Side-chain substitutions in a minibinder against a Bacillaceae DUF4912 domain-containing protein

How can one small protein fit both a helix and the edge of a β-sheet? This site on a DUF4912 domain-containing protein from Bacillaceae presents a helical face with nonpolar side chains beside positive charges, along with a strand whose backbone can form hydrogen bonds.

Target sequence: MKILEHLPSMNQLNHLHGDAMTLLMRTPSMLFLQWNIGRKTEMALSIICSEEYTSLKKTIRFYQKKKNSLYFKDFRISDHHSHLFIEGIGSDAGYYAELILHTSENSTLTVLKSNELIVTYTNDSQIDWKAYKDEPDSWEKQFSAYTVYDK

Starting binder, 82 residues: MTVTAEITLADGTTITVTAEVTDADLAAYGGDEAYDIAVLRAAMRYLRDRGPLDAKSYEADAKRILRFLGLELPLRAERPDN

Predicted structure:
């Protein structure tokens, strides 16, 4: 097991400065996501959203990007969370994440986006992905997001 | 206290905002940050008062205002019923 030897030190990961989100490969089947929002940005987002940042519902939306399709899985987080371990990823896909704030009008505001990681080493996916696109050949699916609810 | 800022919006239009820096702002954030927050508040009020714009125009202008204040955020707004 040599995965930790190929990752940045935890001190480097814990020293994200300013407003950033970073996605790293920890194992062939596990990703590590870390993010930070600075104090000035928290206040700015409170003004933009007309609601205290600490009171806003927050979601990490984790994306799986394939050639012709985009899938996602949402993870609800609280304001004290700053990292997430994501297991059960598949292969032959690009991965990235976003920090999403839920506003009071059933709207969302994406405020951070991570780097994209390409994963070529395989295990079967164990994540219940939700589809984001319509199938090209399906009339009924051209006009809506394709969603699969978590169990 | 009153501060004035000129901000270039996404379409190239320059706006001038005049902002009140309150004692509460100064107590909460300190000098320079209090000015930035006051400017942001005034600029966001301008955007709201300007009238309805689509989400992309609002998003682009908010990004310019944040960039003027030294913040780089992706900011992408979505509404589920749009």
């Amino acid at each position: 097991m040599k995965i930790l030897e190929h990752l940045p030190s935890m001190n480097q990961l814990n020293h994200l400065h300013g407003d950033a989100m970073t996605l790293l490969m920890r194992t062939p089947s596990m990703l590590f996501l870390q993010w930070n929002i600075g104090r000035k940005t928290e206040m700015a987002l409170s003004i933009i959203c007309s609601e205290e940042y600490t009171s806003l519902k927050k979601t990490i939306r984790f994306y799986q990007k394939k050639k012709n399709s985009l899938y996602f899985k949402d993870f609800r987080i609280s304001d004290h969370h700053s990292h997430l371990f994501i297991e059960g990823i598949g292969s032959d896909a690009g991965y990235y994440a976003e920090l999403i704030l839920h506003t009071s009008e059933n709207s969302t505001l994406t405020v951070l986006k991570s780097n994209e990681l390409i994963v070529t080493y395989t295990n079967d996916s164990q994540i219940d992905w939700k589809a984001y696109k319509d199938e090209p050949d399906s009339w009924e699916k051209q006009f809506s997001a394709y969603t699969v609810y978590d169990k | 206290m009153t501060v004035t800022a000129e901000i270039t919006l996404a379409d190239g239009t320059t706006i001038t905002v005049t902002a009140e820096v309150t004692d509460a702002d100064l107590a909460a954030y300190g000098g320079d940050e209090a000015y930035d927050i006051a400017v942001l508040r005034a600029a966001m009020r301008y955007l709201r008062d300007r009238g309805p714009l689509d989400a992309k125009s609002y998003e682009a202008d908010a990004k310019r205002i944040l960039r003027f204040l030294g913040l780089e955020l992706p900011l992408r707004a979505e509404r589920p019923d749009n």

In the starting model, the binder's helices lie against the target's Lys40, Met43, Ala44, Ile47 and Ile48. A binder loop passes the target's Asp19 and Thr41, then leads into a strand that pairs with target Thr108 and Thr110. All structures and binding effects here come from computation rather than measurement. Each step is compared with the reference, the best design up to that point, beginning with the starting binder.

1. What does L69Y, in the binder's third helix, do? Result: The substitution is predicted to be neutral, and the reference stays. Binder Leu69 makes a backbone hydrogen bond to target Lys40, whereas tyrosine only grazes that residue. Binder Asp36 also loses its salt bridge to Lys40, but new packing appears against target Lys40, Ile47 and Ile48. The gains and losses may cancel.

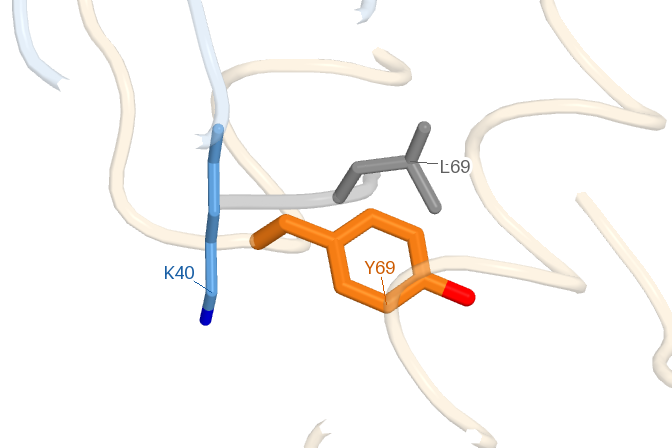
L69Y beside target Lys40, with the old side chain in gray, the new one in orange and the target in blue. Throughout, dashed lines are the polar contacts of just the one model drawn; some don't hold up in repeat predictions, and the text doesn't count them.

2. How do the loop substitutions L73K and L75I fare together? Result: The variant is expected to be a weaker binder and is set aside. In the reference, binder Leu73 rests on target Asp19 and Thr41, while binder Leu75 lies against target Leu109 and shares a backbone hydrogen bond with Thr110. The variant cannot be placed reliably on the target. Burying a lysine may be costly even near an aspartate, but the two substitutions cannot be separated.

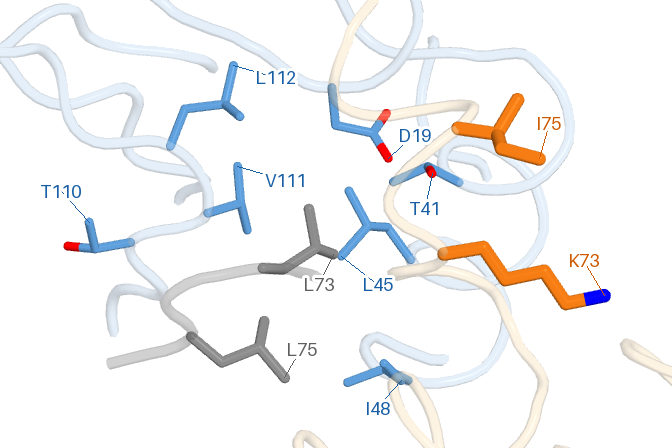
L73K and L75I laid onto the earlier pose, near target Asp19, Thr41, Leu45, Thr110 and Val111.

3. What if L73K comes with R48K in the second helix and L71E in the loop? Result: This combination is predicted to be deleterious and is dropped. Binder Arg48 has no lasting target contact in the reference, but binder Leu71 packs against target Lys40. The variant's binding geometry is again uncertain. Replacing two interface leucines with charged residues plausibly undermines the loop's packing.

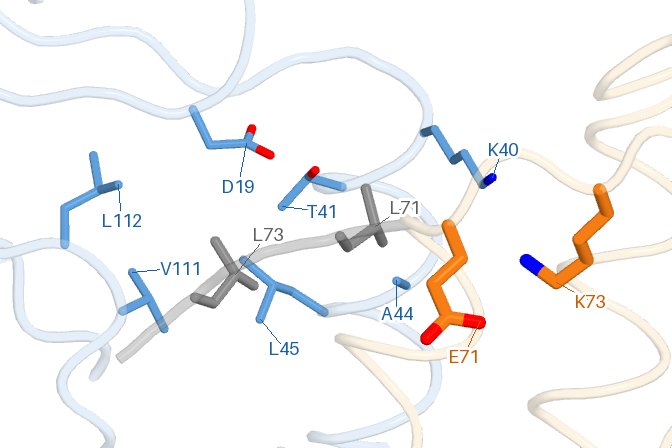
L71E and L73K overlaid on the earlier pose, with target Asp19, Lys40, Thr41 and Ala44.

4. Does L71I, which changes only the branching of a loop side chain, matter? Result: It is predicted to be beneficial, and this design becomes the reference. Binder Ile71 keeps the contact with target Lys40 and adds Thr41, while binder Leu73 now reaches target Leu45. Branching nearer the backbone seems to fit this part of the target helix more closely.

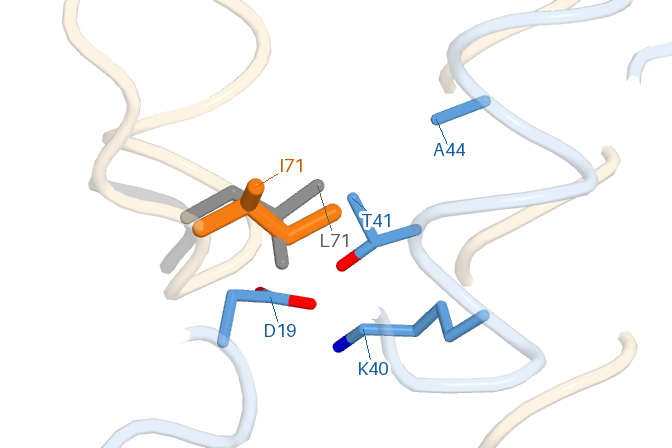
L71I among target Asp19, Lys40, Thr41 and Ala44.

5. What follows from R41F in the second helix plus P80T near the C-terminus? Result: The predicted effect is neutral, so neither is kept. Binder Phe41 packs against target Ile47, which the arginine only brushes. Binder Thr80 retains proline's packing against target Asn106 and adds hydrogen bonding to its backbone. The contacts do not explain why these additions bring no gain.

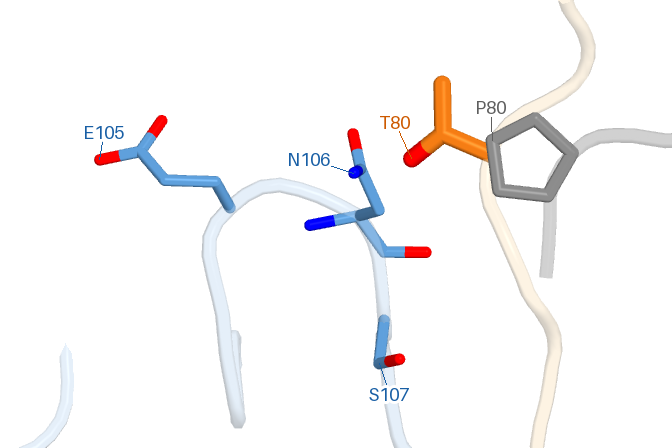
P80T next to target Glu105, Asn106 and Ser107.

6. How does the binder respond to G70D, R79D and P80R, all in loops? Result: A weaker binder is expected, and the reference is unchanged. Binder position 70 makes no steady contact either way. Position 79 loses its hydrogen bond to target Ser107, and position 80 leaves target Asn106. The binder shifts, and its Glu78 loses a hydrogen bond to target Tyr132. A loosened tail is a likely contributor.

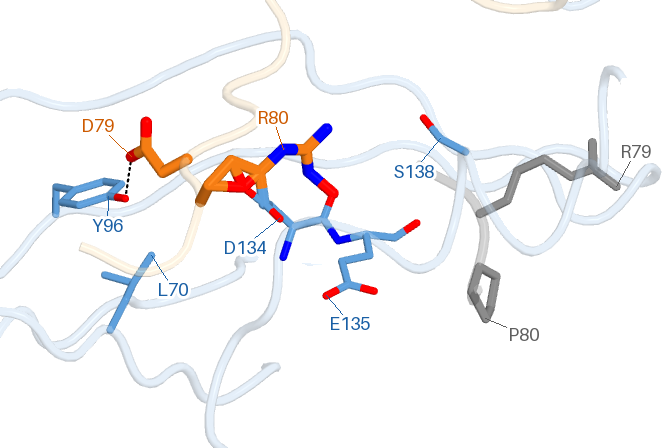
R79D and P80R, with the old binder laid onto the new pose and target Leu70, Tyr96, Asp134, Glu135 and Ser138 drawn.

7. What does P80A do on its own? Result: The substitution is predicted to be beneficial and joins Ile71 in the reference. Binder Ala80 still packs against target Asn106 and now forms a backbone hydrogen bond with it. Alanine has the amide hydrogen that proline lacks, which may help extend the strand pairing. Threonine makes such a bond in the neutral step 5, however, so the bond alone does not guarantee a gain.

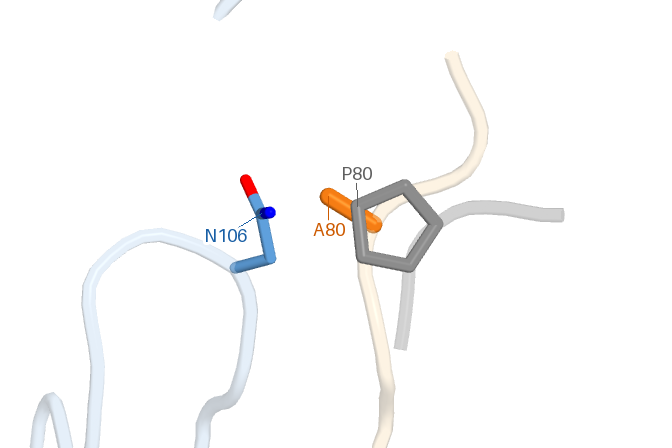
P80A beside target Asn106.

8. What is the effect of Y29W in the first helix, I71E in the loop and A77Y in the pairing strand? Result: Together they are predicted to be deleterious, and none is kept. Binder Trp29 extends its position's contact from target Met43 to Arg39 and Lys40, and binder Tyr77 settles against target Leu109. Binder Glu71 exchanges isoleucine's packing for a salt bridge with target Lys40, but sits close to the target's negative Asp19. Repulsion and lost packing there may outweigh the new contacts.

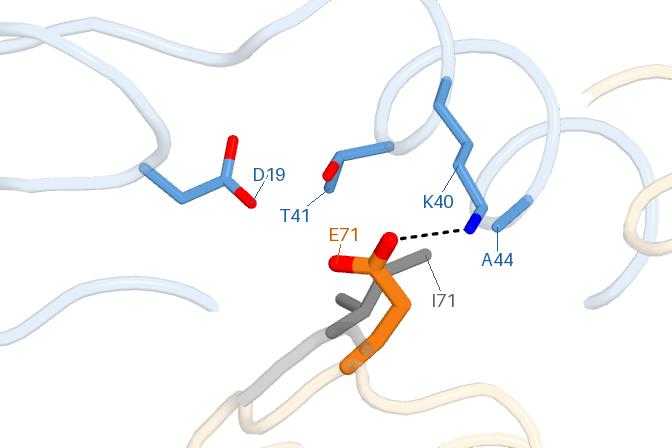
I71E with target Asp19, Lys40, Thr41 and Ala44.

9. How does I37A in the second helix fare alongside A77V? Result: The variant is expected to be a much stronger binder, and both substitutions enter the reference. Binder Ala37 keeps the contact with target Met43 but gives up Ile47. Binder Val77, like alanine, only skims target Thr108 and Leu109. Binder Met44 also leaves target Ile47, and binder Leu73 leaves target Leu45. These contacts do not explain the large gain. Relief of crowding at position 37 and valine's preference for strands are both possible reasons.

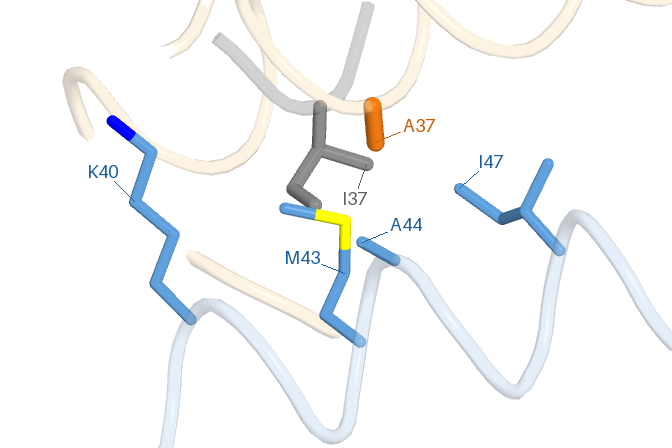
I37A facing target Lys40, Met43, Ala44 and Ile47.

10. What happens with Y58E and L66V in the third helix and E78D in the strand? Result: The predicted effect is deleterious, so the reference stands. Binder position 58 loses its light touch on target Ile48, and the shorter Val66 scarcely reaches that residue, which Leu66 packs against. Binder Asp78 preserves the backbone hydrogen bond to target Thr108. Poorer coverage of Ile48 may be the cost, despite new packing between binder Glu33 and target Lys40.

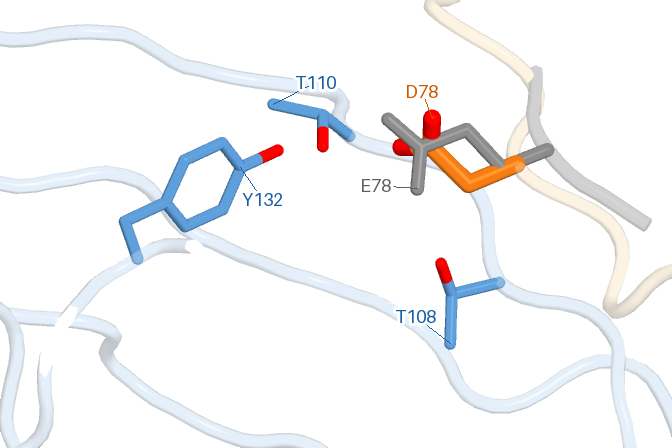
E78D near target Thr108, Thr110 and Tyr132.

11. What about I71S with E78Q? Result: A much weaker binder is expected, and the pair is discarded. In the reference, binder Ile71 covers target Lys40 and Thr41, and binder Glu78 pairs through its backbone with target Thr108. No dependable bound arrangement emerges for the variant. Since glutamine could make the same backbone bond, the small, polar serine is the likelier cause, though this step does not isolate it.

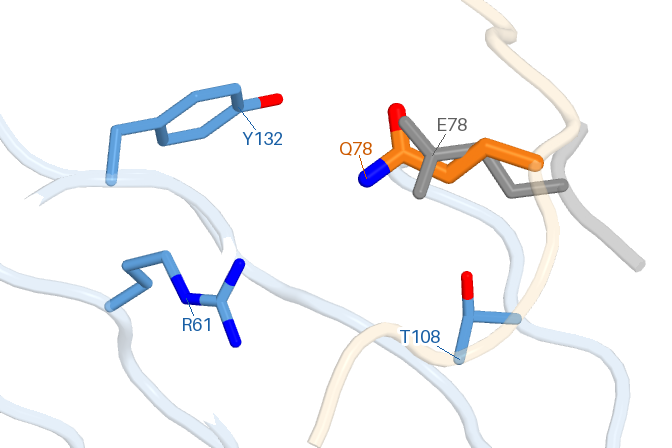
E78Q superimposed on the earlier pose, with target Arg61, Thr108 and Tyr132.

12. How does the single loop substitution L73Q compare with the reference? Result: It is predicted to be strongly deleterious, and leucine stays. Binder Gln73 still packs against target Thr41 and replaces packing against Asp19 with a hydrogen bond. Neighboring binder Pro74 loses contact with target Leu112. The position appears to need nonpolar bulk, with the hydrogen bond probably failing to repay the cost of removing an amide from water.

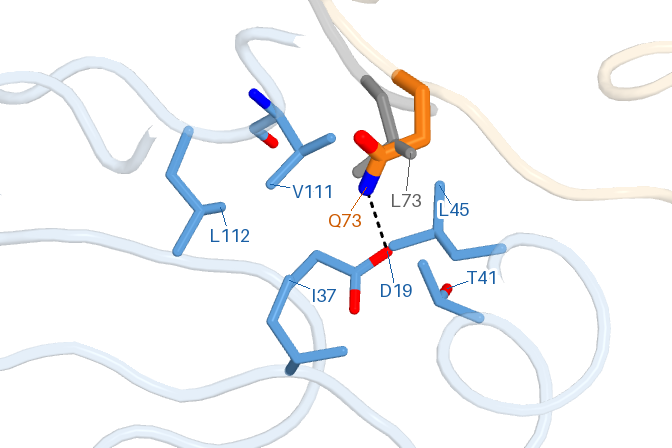
L73Q surrounded by target Asp19, Thr41, Leu45, Val111 and Leu112.

13. What comes of E33D in the second helix, with R79F and A80P in the tail? Result: The set is predicted to be beneficial and is carried into the reference. Binder Asp33 gives up glutamate's salt bridge with target Arg39 and only brushes Lys40 and Met43. Binder Phe79, like the arginine in the preceding reference, makes little contact. Restored binder Pro80 loses the backbone hydrogen bond but packs against target Asn106 and Ser107, while binder Leu40 gains target Ile48. The added packing may compensate for the lost polar bonds, but no single substitution can be credited.

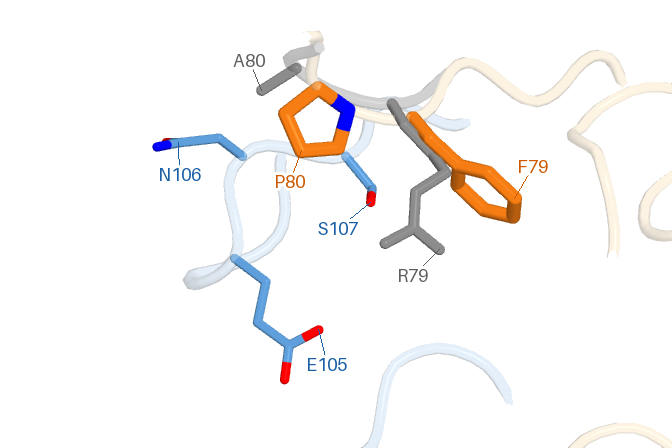
R79F and A80P beside target Glu105, Asn106 and Ser107.

14. How do D33I, I71Y and F79S perform together? Result: This variant is expected to be a far weaker binder and is not retained. Binder Ile33 gains packing against target Lys40 and Met43, and binder position 79 remains in marginal contact with target Ser107. Binder Tyr71 keeps target Lys40 but loses Thr41. That lysine also loses its salt bridge and packing with binder Asp36, and its hydrogen bond to binder Leu69. Bulkier neighbors may disrupt the arrangement around it.

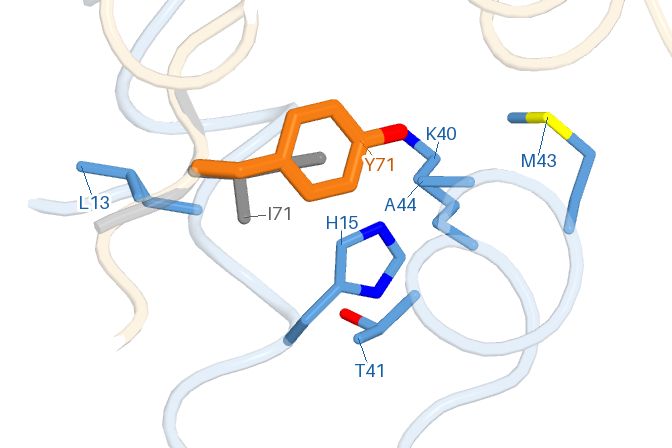
I71Y, with the old binder laid onto the new pose, near target Lys40, Thr41, Met43 and Ala44.

15. What do K63S in the third helix and P74A in the loop change? Result: They are predicted to be neutral, leaving the reference as it is. Neither residue at binder position 63 holds a steady target contact. Binder Pro74 packs against target Val111 and Leu112, whereas alanine only grazes Thr110 and Val111. This suggests that the proline's packing is dispensable, and that its partial loss is not the main problem in step 12.

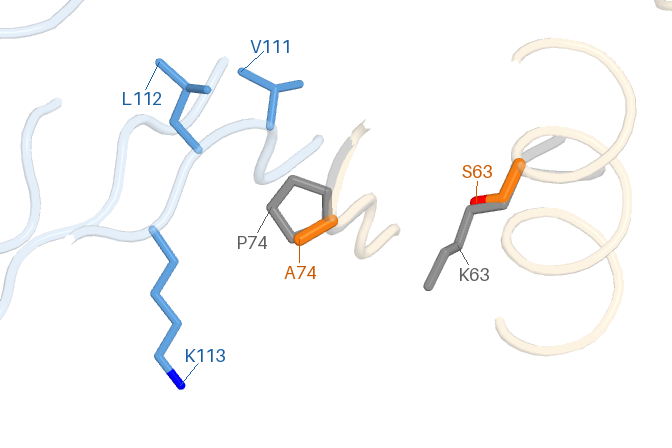
P74A and K63S, with target Val111, Leu112 and Lys113.

16. What is the outcome of Y29F, R41M and L66H, one in each helix? Result: The combination is predicted to be strongly deleterious and is left out. In the reference, binder Tyr29 rests on target Met43, binder Arg41 brushes target Ile47, and binder Leu66 meets target Ile48. The variant's placement is too uncertain to assign contacts. A polar histidine facing Ile48 is one plausible cause, but the other substitutions may contribute.

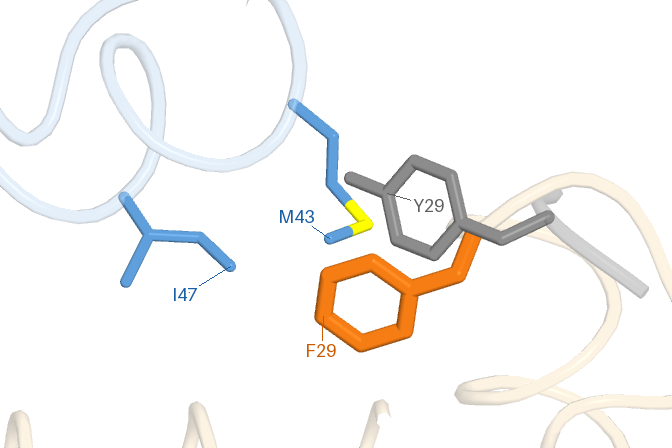
Y29F laid onto the earlier pose, beside target Met43 and Ile47.

The best design overall is the reference from step 13. It differs from the start by E33D, I37A, L71I, A77V and R79F, has a confidently modelled interface, and is expected to be a much stronger binder.

Final sequence: MTVTAEITLADGTTITVTAEVTDADLAAYGGDDAYDAAVLRAAMRYLRDRGPLDAKSYEADAKRILRFLGIELPLRVEFPDN

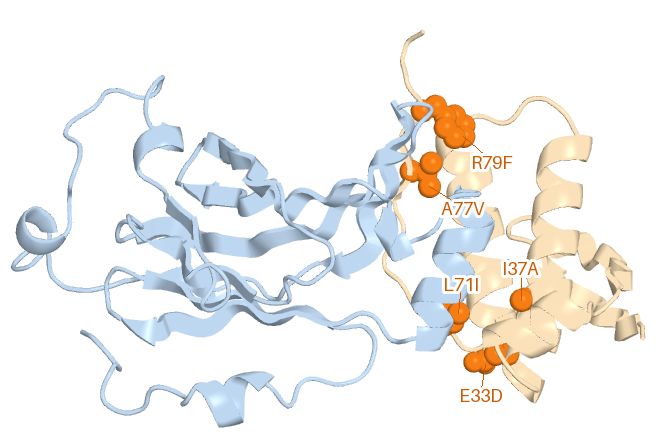
The whole final complex, with the target in pale blue, the binder in pale orange and side chains that differ from the start as orange spheres.

Against this target, the predictions favor aliphatic side chains in the binder loop: isoleucine at 71 against target Lys40 and Thr41, and leucine at 73 against target Asp19 and Thr41. Single substitutions support both choices. Along the target helix, binder Tyr29, Ala37, Leu40, Met44 and Leu66 cover the nonpolar patch from Met43 to Ile48, while binder Asp36 and the backbone of Leu69 hold target Lys40. A small residue at binder position 37 is favored in combination with valine at 77.

At the sheet edge, the favored design pairs the backbones of binder Arg76 and Glu78 with target Thr110 and Thr108. Binder Arg76 adds a salt bridge to target Glu98, binder Leu75 covers target Leu109, and a compact alanine or proline at binder position 80 suits target Asn106. The predictions argue against polar or charged residues at binder position 73. Less directly, from combined substitutions, they disfavor polar, charged or aromatic residues at 71, a shorter or polar residue at 66, and changes that pull the tail away from the target strand.